Q: The target is the protein component of ribonuclease P from Clostridiales Family XVII Incertae Sedis.

Target sequence: MAQFQRLKRRADFGRVFRFGRTVGDRYMVLFILSNDGVASRIGFTTQRSAGSAVKRNRIRRRLRALFSLFAENVTPCGDLIILGKKPVLTEDWDRLVHSLHKLLVRAGCLKKQL

Starting minibinder, 86 residues: HLTEEEEEEAMYDVYMRFFEKALDIIDAGPEPPAVIYRKLEAAKQEVERNNPGLSPEQKAELKGLMERMFAGYLDRAAREAKEANQ

Folding the sequences together gives this model.
């Protein structure tokens, strides 16, 4: 997380949703808006249908923890948003780690040296 | 009169609303691709009806988002079918 700034503004989330490419599976969707290697920003979100405010906050917390495992190995790829789906609440941690790893590989966002 | 940033903030809710509907459709269960596409089109049209001030460019952007979501659905379905055969 130290090399990533947080996406804060709704306009920035909106730009990534409008123009970013997507890679996803049954657990989460990555949105990536490239900016030619400028400093990377990270945002976490979920859909309203994933549950109550408490459940949605838990999804965001789990997404943040998941991303922290990879943050030092993510190449500067611009603005990145991770949207977590309802299964993120209850799924086994190692499966979620595997899911994010695969998605980051498919997105081209991991440093090859690992 | 809205600045570029204010226009982008107004569109955030429109895009997120559509994206949430699209995910609910895709994740509800396996259906034929043509059925998924028609449901995604209906969801886009509903969002457009609820936001009559959208410009033609903004409607084209929603259509682009819909097409990206559908492509993602097809890609996921193909990957899952491939994994089931291994």
């Amino acid at each position: 997380m130290a090399q990533f700034q947080r996406l804060k503004r709704r306009a920035d989330f909106g730009r990534v949703f409008r123009f970013g490419r997507t890679v996803g599976d049954r657990y989460m969707v990555l949105f990536i808006l490239s900016n030619d290697g400028v400093a990377s920003r990270i945002g976490f979100t979920t859909q309203r249908s994933a549950g109550s405010a408490v459940k949605r906050n838990r999804i965001r917390r789990r997404l943040r923890a998941l991303f922290s495992l990879f943050a030092e190995n993510v190449t500067p790829c611009g603005d990145l948003i991770i949207l977590g789906k309802k299964p993120v609440l209850t799924e086994d941690w190692d499966r979620l780690v595997h899911s994010l790893h695969k998605l980051l590989v498919r997105a081209g966002c991991l440093k090859k040296q690992l | 009169h809205l600045t570029e940033e204010e226009e982008e903030e107004a569109m955030y809710d429109v895009y997120m609303r559509f994206f949430e509907k699209a995910l609910d459709i895709i994740d509800a269960g396996p259906e034929p691709p043509a059925v998924i596409y028609r449901k995604l089109e209906a969801a886009k049209q509903e969002v457009e009806r609820n936001n009559p001030g959208l410009s033609p460019e903004q409607k084209a952007e929603l259509k682009g988002l819909m097409e990206r979501m559908f492509a993602g659905y097809l890609d996921r379905a193909a990957r899952e079918a491939k994994e089931a055969n291994q």

What is the binding site like?

A: It is rich in positive charge, with target Arg10, Arg18, Arg48, Lys85 and Arg106 alongside hydrophobic Phe17, Phe31 and Leu83. The binder meets it with helices 1 and 3. All structures here are modelled, and the effects on binding are predicted from them rather than measured. Each mutant is compared with the reference, the best design so far. Mutations are always in the binder, and their contact partners are in the target.

Q: In helix 1, Glu8 forms salt bridges with Arg15 and Arg18, while Glu20 lies against Gln47 and pairs with Arg48. Would you estimate that E8M with E20Y strengthens, weakens or preserves binding?

A: Weakens, by this estimate. No reliable bound arrangement emerges. Removing two acids that face arginines is a plausible cause, though their effects cannot be separated.

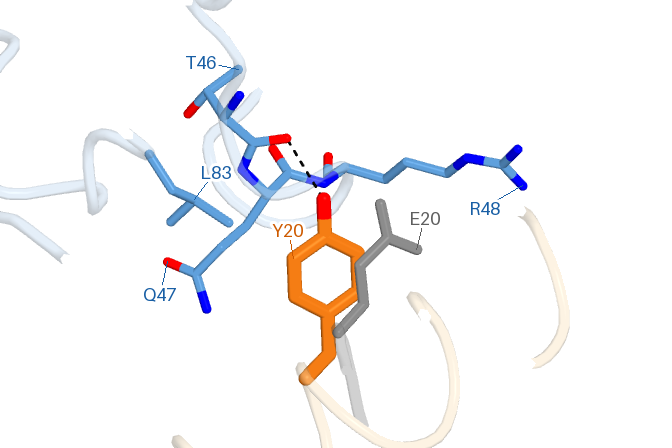
E20Y near target Gln47 and Arg48, with the old side chain gray, the new one orange and target residues blue. Each close-up shows one of several predicted models, with close polar atoms joined by dashes; the description keeps to bonds found in a majority of the models.

Q: Asp24 hydrogen-bonds to Gln47 and Ser49, and Arg68, in helix 3, to the backbone of Phe17 and Arg18. Does D24Y with R68M undermine what the reference does well?

A: No, it is predicted to keep pace. Tyr24 finds no lasting partner, while Met68 rests against Gly20, Arg21, Thr22 and Phe31. New packing may offset the lost hydrogen bonds.

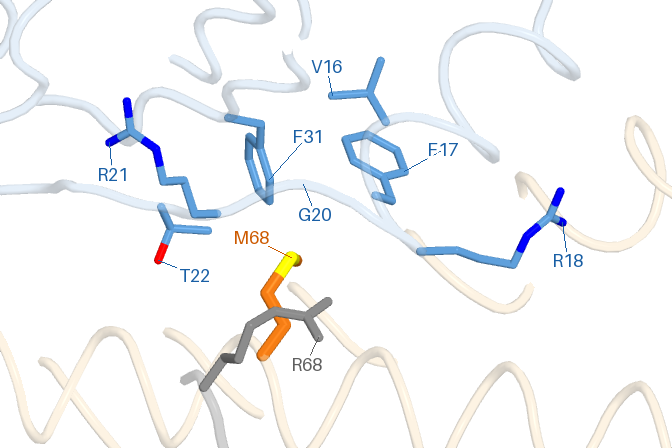
R68M near target Gly20, Arg21, Thr22 and Phe31.

Q: Binder Tyr15 hydrogen-bonds to Arg18, and binder Phe19 contacts Phe31 and Leu83. Would a mutant with Y15D and F19Y bind better or worse?

A: Worse than the reference, in the prediction. Its placement is too uncertain to assign contacts. Losing one ring or bringing a hydroxyl into a hydrophobic patch could be responsible.

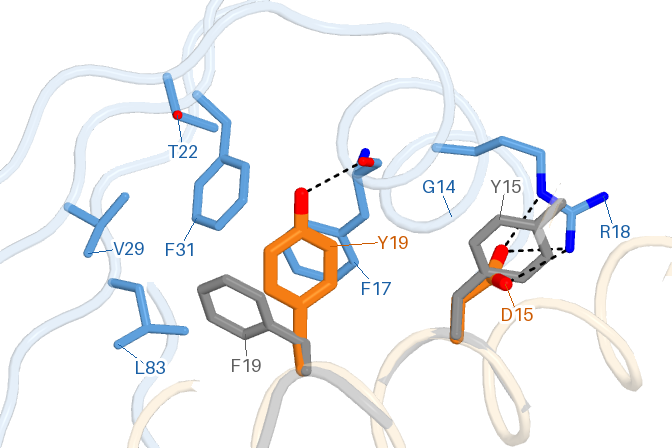
F19Y and Y15D near target Phe17, Arg18, Phe31 and Leu83.

Q: Y15A also removes the ring beside Arg18, and R17K changes binder Arg17, near the like-charged Arg48. What is your estimate for binding with both?

A: It is expected to be preserved. Ala15 only grazes Arg18, and Lys17 makes no consistent contact. The tyrosine seems dispensable in this setting.

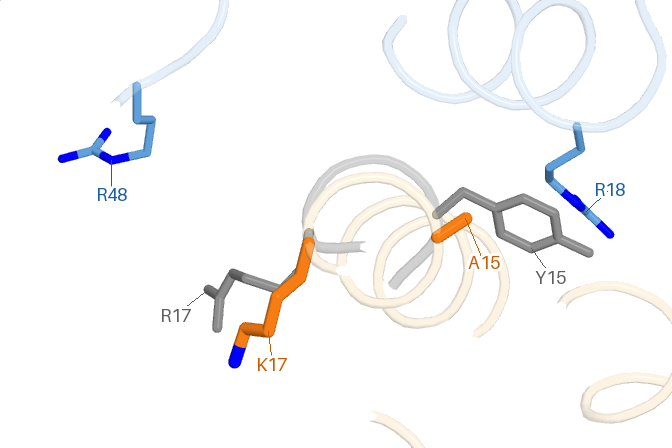
Y15A and R17K with target Arg18 and Arg48.

Q: Glu20 holds both the side chain and backbone of Arg48, while Arg76 touches Asp25 near Lys85. Does E20W with R76N undermine the interface?

A: Yes, predicted binding falls, and no dependable pose results. Tryptophan may be a poor substitute for an acid beside Arg48, but R76N could contribute.

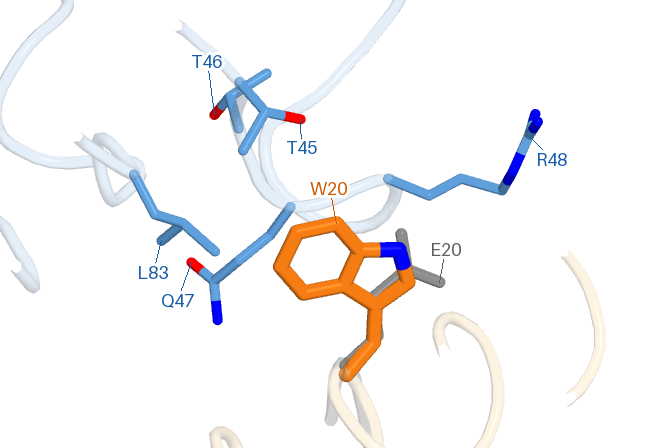
E20W near target Gln47, Arg48 and Leu83.

Q: Glu8 reaches Ala11, Arg15 and Arg18, and binder Phe19 sits on Phe31 and Leu83. Would E8D with F19I bind better or worse?

A: Far better, as computed, and this mutant becomes the reference. Asp8 keeps the Arg18 salt bridge, and Ile19 meets Phe17 and Phe31. Binder Tyr15 and Leu23 gain packing, although binder Asp24 loses its hydrogen bonds. The smaller side chains may let helix 1 settle more snugly, but neither mutation can take the credit alone.

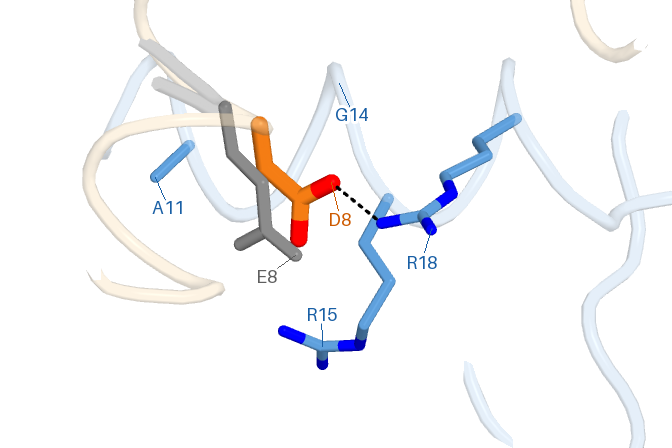
E8D with target Ala11, Gly14, Arg15 and Arg18.

Q: Tyr12 nestles against Arg10, Phe13 and Phe17. Does Y12F strengthen, weaken or preserve binding?

A: Preserves it, by this estimate. Phe12 keeps the same partners, suggesting that the ring matters more than the hydroxyl. The reference retains Tyr12.

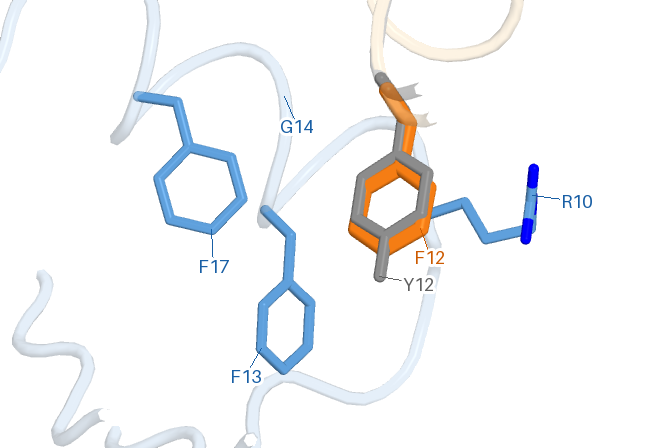
Y12F with target Arg10, Phe13 and Phe17.

Q: Ile19 touches Phe17 and Phe31. Does I19L undermine what the reference has there?

A: Yes, and the predicted loss is large. Leu19 touches the same rings, so the contacts alone do not explain it. Isoleucine branches closer to the backbone, a shape that may fit this patch better.

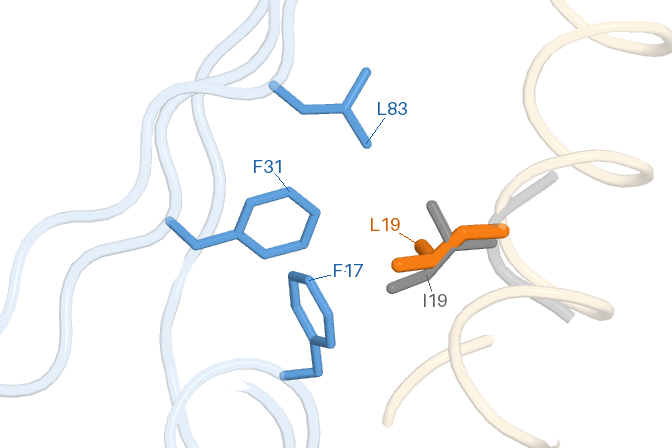
I19L with target Phe17, Phe31 and Leu83.

Q: In helix 3, Glu61 leans on Arg18 and forms a salt bridge with it. Would E61Q bind better or worse?

A: Better, by prediction, so E61Q joins the reference. Gln61 keeps the packing without the salt bridge, and binder Asp8 gains contact with Gly14. Since Asp8 already pairs with Arg18, a second acid may not repay the cost of shedding its water.

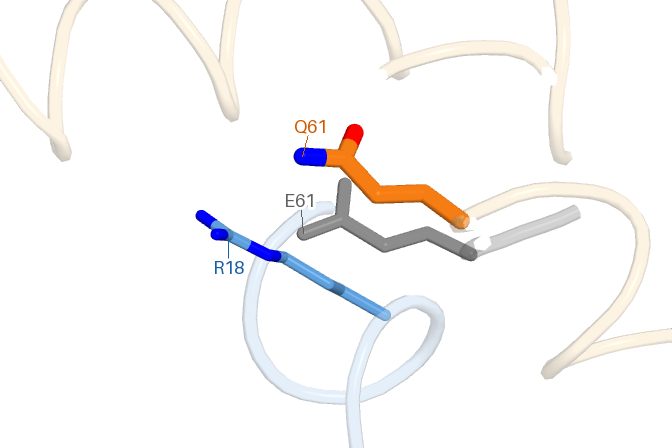
E61Q beside target Arg18.

Q: Asp8 now touches Ala11, Gly14 and Arg15 as well as pairing with Arg18, and Arg76 still meets Asp25. How do you estimate D8F with R76E affects binding?

A: It weakens it greatly, by this estimate. Phe8 covers the same residues but cannot form the salt bridge. Glu76 pairs with Arg106, while binder Glu83 loses its link to Lys102. The missing acid at position 8 is one likely factor.

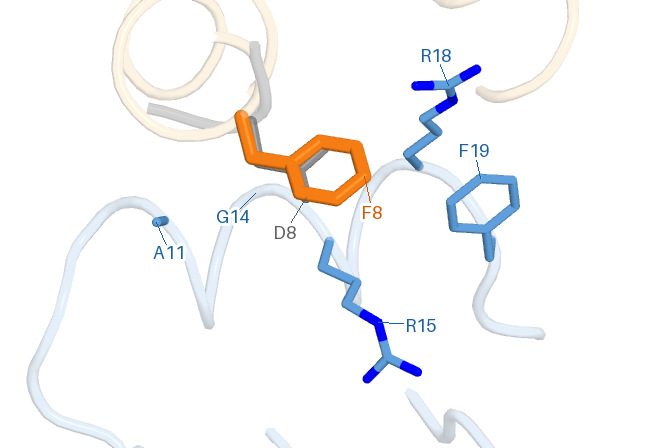
D8F with target Ala11, Gly14, Arg15 and Arg18.

Q: Does D8S with Y15S undermine the reference, where Asp8 pairs with Arg18 and Tyr15 lies across Gly14, Phe17 and Arg18?

A: Yes, it is expected to bind less well. Ser8 touches Ala11 and hydrogen-bonds to Arg18, and Ser15 keeps only Phe17. The serines probably fail to make up for the lost charge and packing.

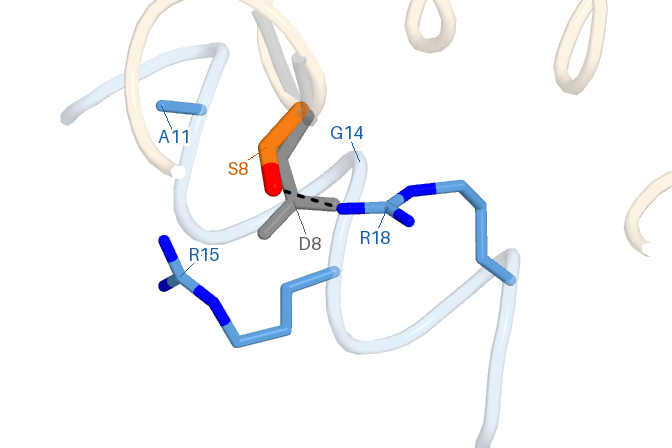
D8S with target Ala11, Gly14, Arg15 and Arg18.

Q: Glu20 contacts Gln47 and hydrogen-bonds to the Arg48 backbone, and Asp27 pairs with Lys85. Would E20V with D27T bind better or worse?

A: Far worse, according to the prediction. Val20 keeps only Gln47, and Thr27 just brushes Asp25 and Lys85. Losing both polar anchors may loosen this end of helix 1.

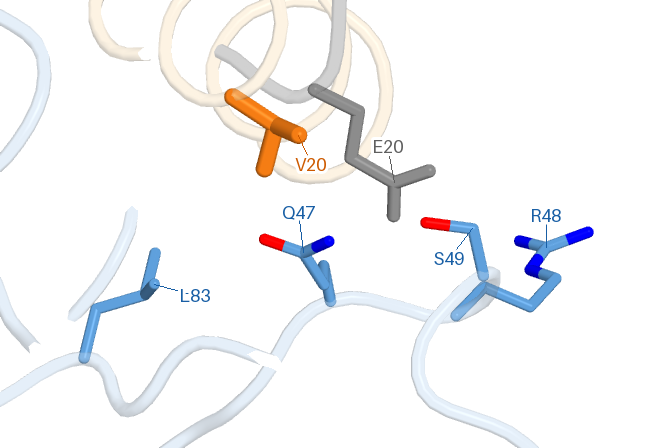
E20V near target Gln47, Arg48 and Ser49.

Q: Asp13 forms a salt bridge with Arg10, and Tyr15 covers Gly14, Phe17 and Arg18. Does D13W with Y15Q strengthen, weaken or preserve binding?

A: Weakens it sharply, as modelled. Trp13 rests on Arg10, which now pairs with binder Glu9. Gln15 touches Phe17 and hydrogen-bonds to the Gly14 backbone but leaves Arg18. Binder Asp8 and Glu9 also lose some former contacts, so the helix may sit less well.

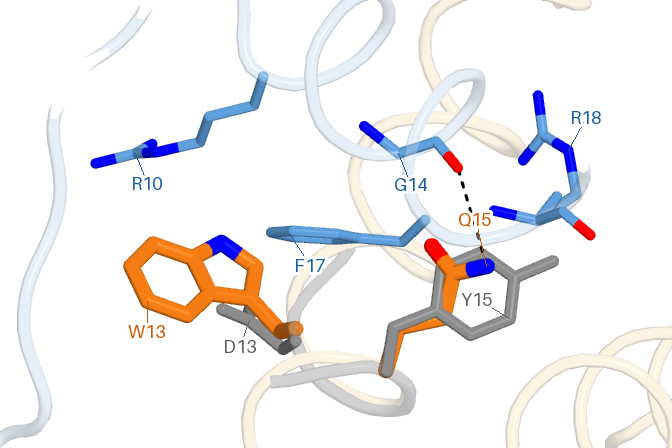
Y15Q and D13W with target Arg10, Gly14, Phe17 and Arg18.

Q: With Glu20 against Gln47 and Arg48, and Arg76 against Asp25, does E20D with R76W undermine anything?

A: No, predicted binding stays about level. Asp20 hydrogen-bonds to Gln47, Arg48 and Ser49, binder Asp24 regains its hydrogen bonds, and Trp76 still touches Asp25. A shorter acid appears able to serve this polar stretch.

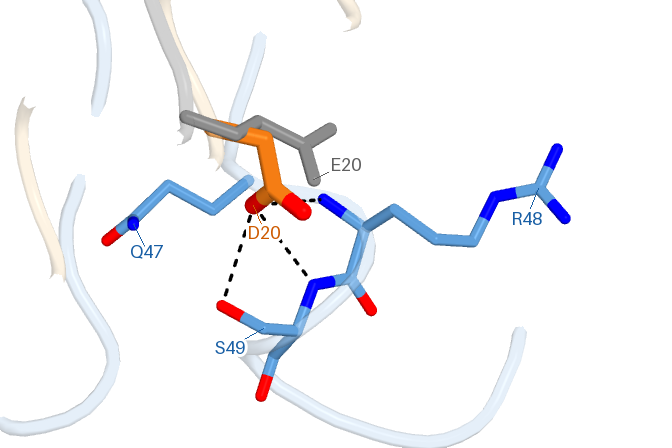
E20D with target Gln47, Arg48 and Ser49.

Q: Met16 sits on Phe17, and Arg76 on Asp25, close to positive Lys85. Would M16V with R76D bind better or worse?

A: Neither; the prediction is about the same. Val16 hardly reaches Phe17, while Asp76 contacts Val23 and hydrogen-bonds to the Gly24 backbone. Both positions may be tolerant, or a loss and a gain may cancel.

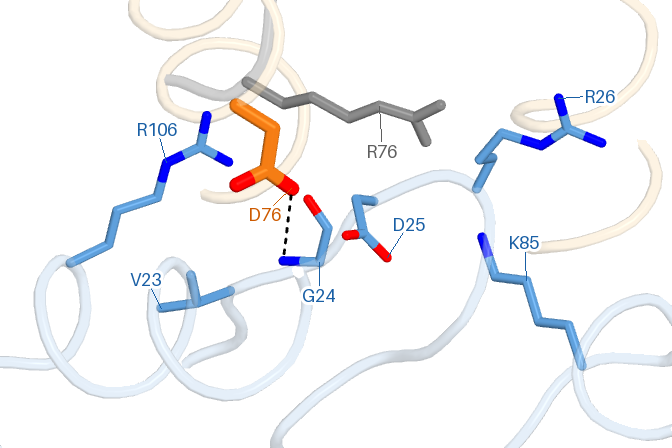
R76D near target Val23, Gly24, Asp25 and Lys85.

Q: In helix 3, Asp75 pairs with Arg106, while Arg79 presses its own positive charge against that residue. Does D75E with R79H undermine the reference?

A: No, it is predicted to build on it, and both mutations are carried forward. Glu75 keeps the salt bridge, His79 keeps the packing, and binder Arg76 gains contact with Gly24. Reduced repulsion is a reasonable explanation, though the longer acid may also help.

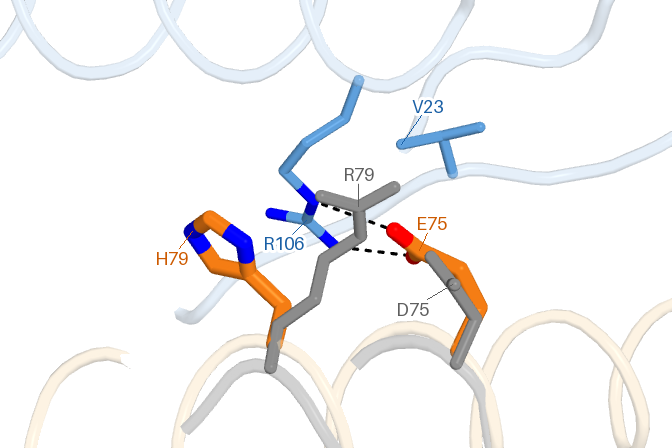
R79H and D75E with target Val23 and Arg106.

Q: Gly72 makes only glancing contact with Thr22. Would G72N bind better or worse?

A: Worse than the reference, as computed. Asn72 touches Thr22 and Val23 and hydrogen-bonds to the Gly24 backbone, but binder Arg76 loses Gly24. The added side chain may crowd a place where helix 3 runs close to the target's strand.

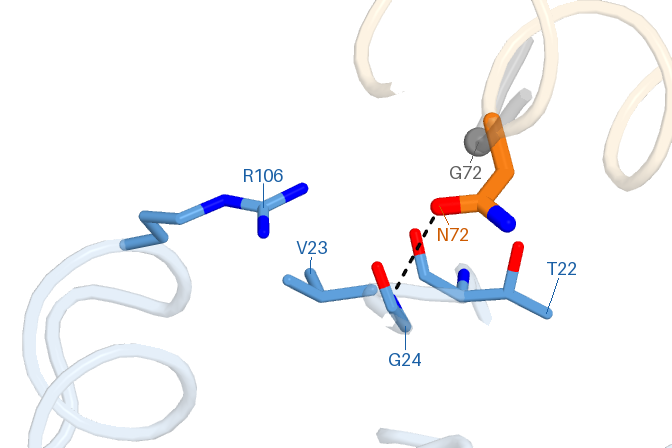
G72N near target Thr22, Val23 and Gly24.

Q: Which design comes out best overall?

A: The one carrying E8D, F19I, E61Q, D75E and R79H. It is predicted to bind far better than the start, with a confidently modelled interface.

Its sequence: HLTEEEEDEAMYDVYMRFIEKALDIIDAGPEPPAVIYRKLEAAKQEVERNNPGLSPEQKAQLKGLMERMFAGYLERAAHEAKEANQ

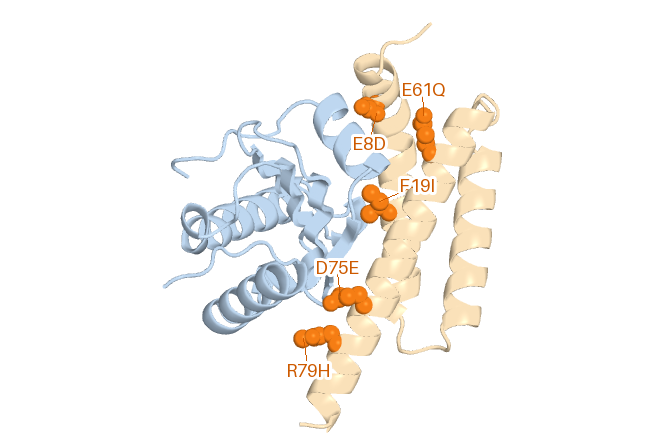
The whole complex, with the target pale blue, the binder pale orange and side chains that differ from the start as orange spheres.

Q: What does this target want from a binder?

A: The predictions favor a hydrophobic face on helix 1, flanked by acids. Binder Tyr12, Tyr15, Met16, Ile19 and Leu23 cover the patch around target Phe17, Phe31 and Leu83. Position 12 accepts tyrosine or phenylalanine, whereas position 19 strongly prefers isoleucine to leucine. Around them, the favored design sets Asp8 against Arg18, Asp13 against Arg10, an acid at position 20 beside Arg48, and Asp27 against Lys85. On helix 3, the predictions favor neutral Gln61 beside Arg18, and Glu75 with His79 beside Arg106.

They argue against asparagine at binder position 72 and against giving up the acids at 8, 13, 20 and 27, although the evidence on those acids comes only from paired mutations. Even on this positive surface, an extra salt bridge or hydrogen bond does not always improve predicted binding.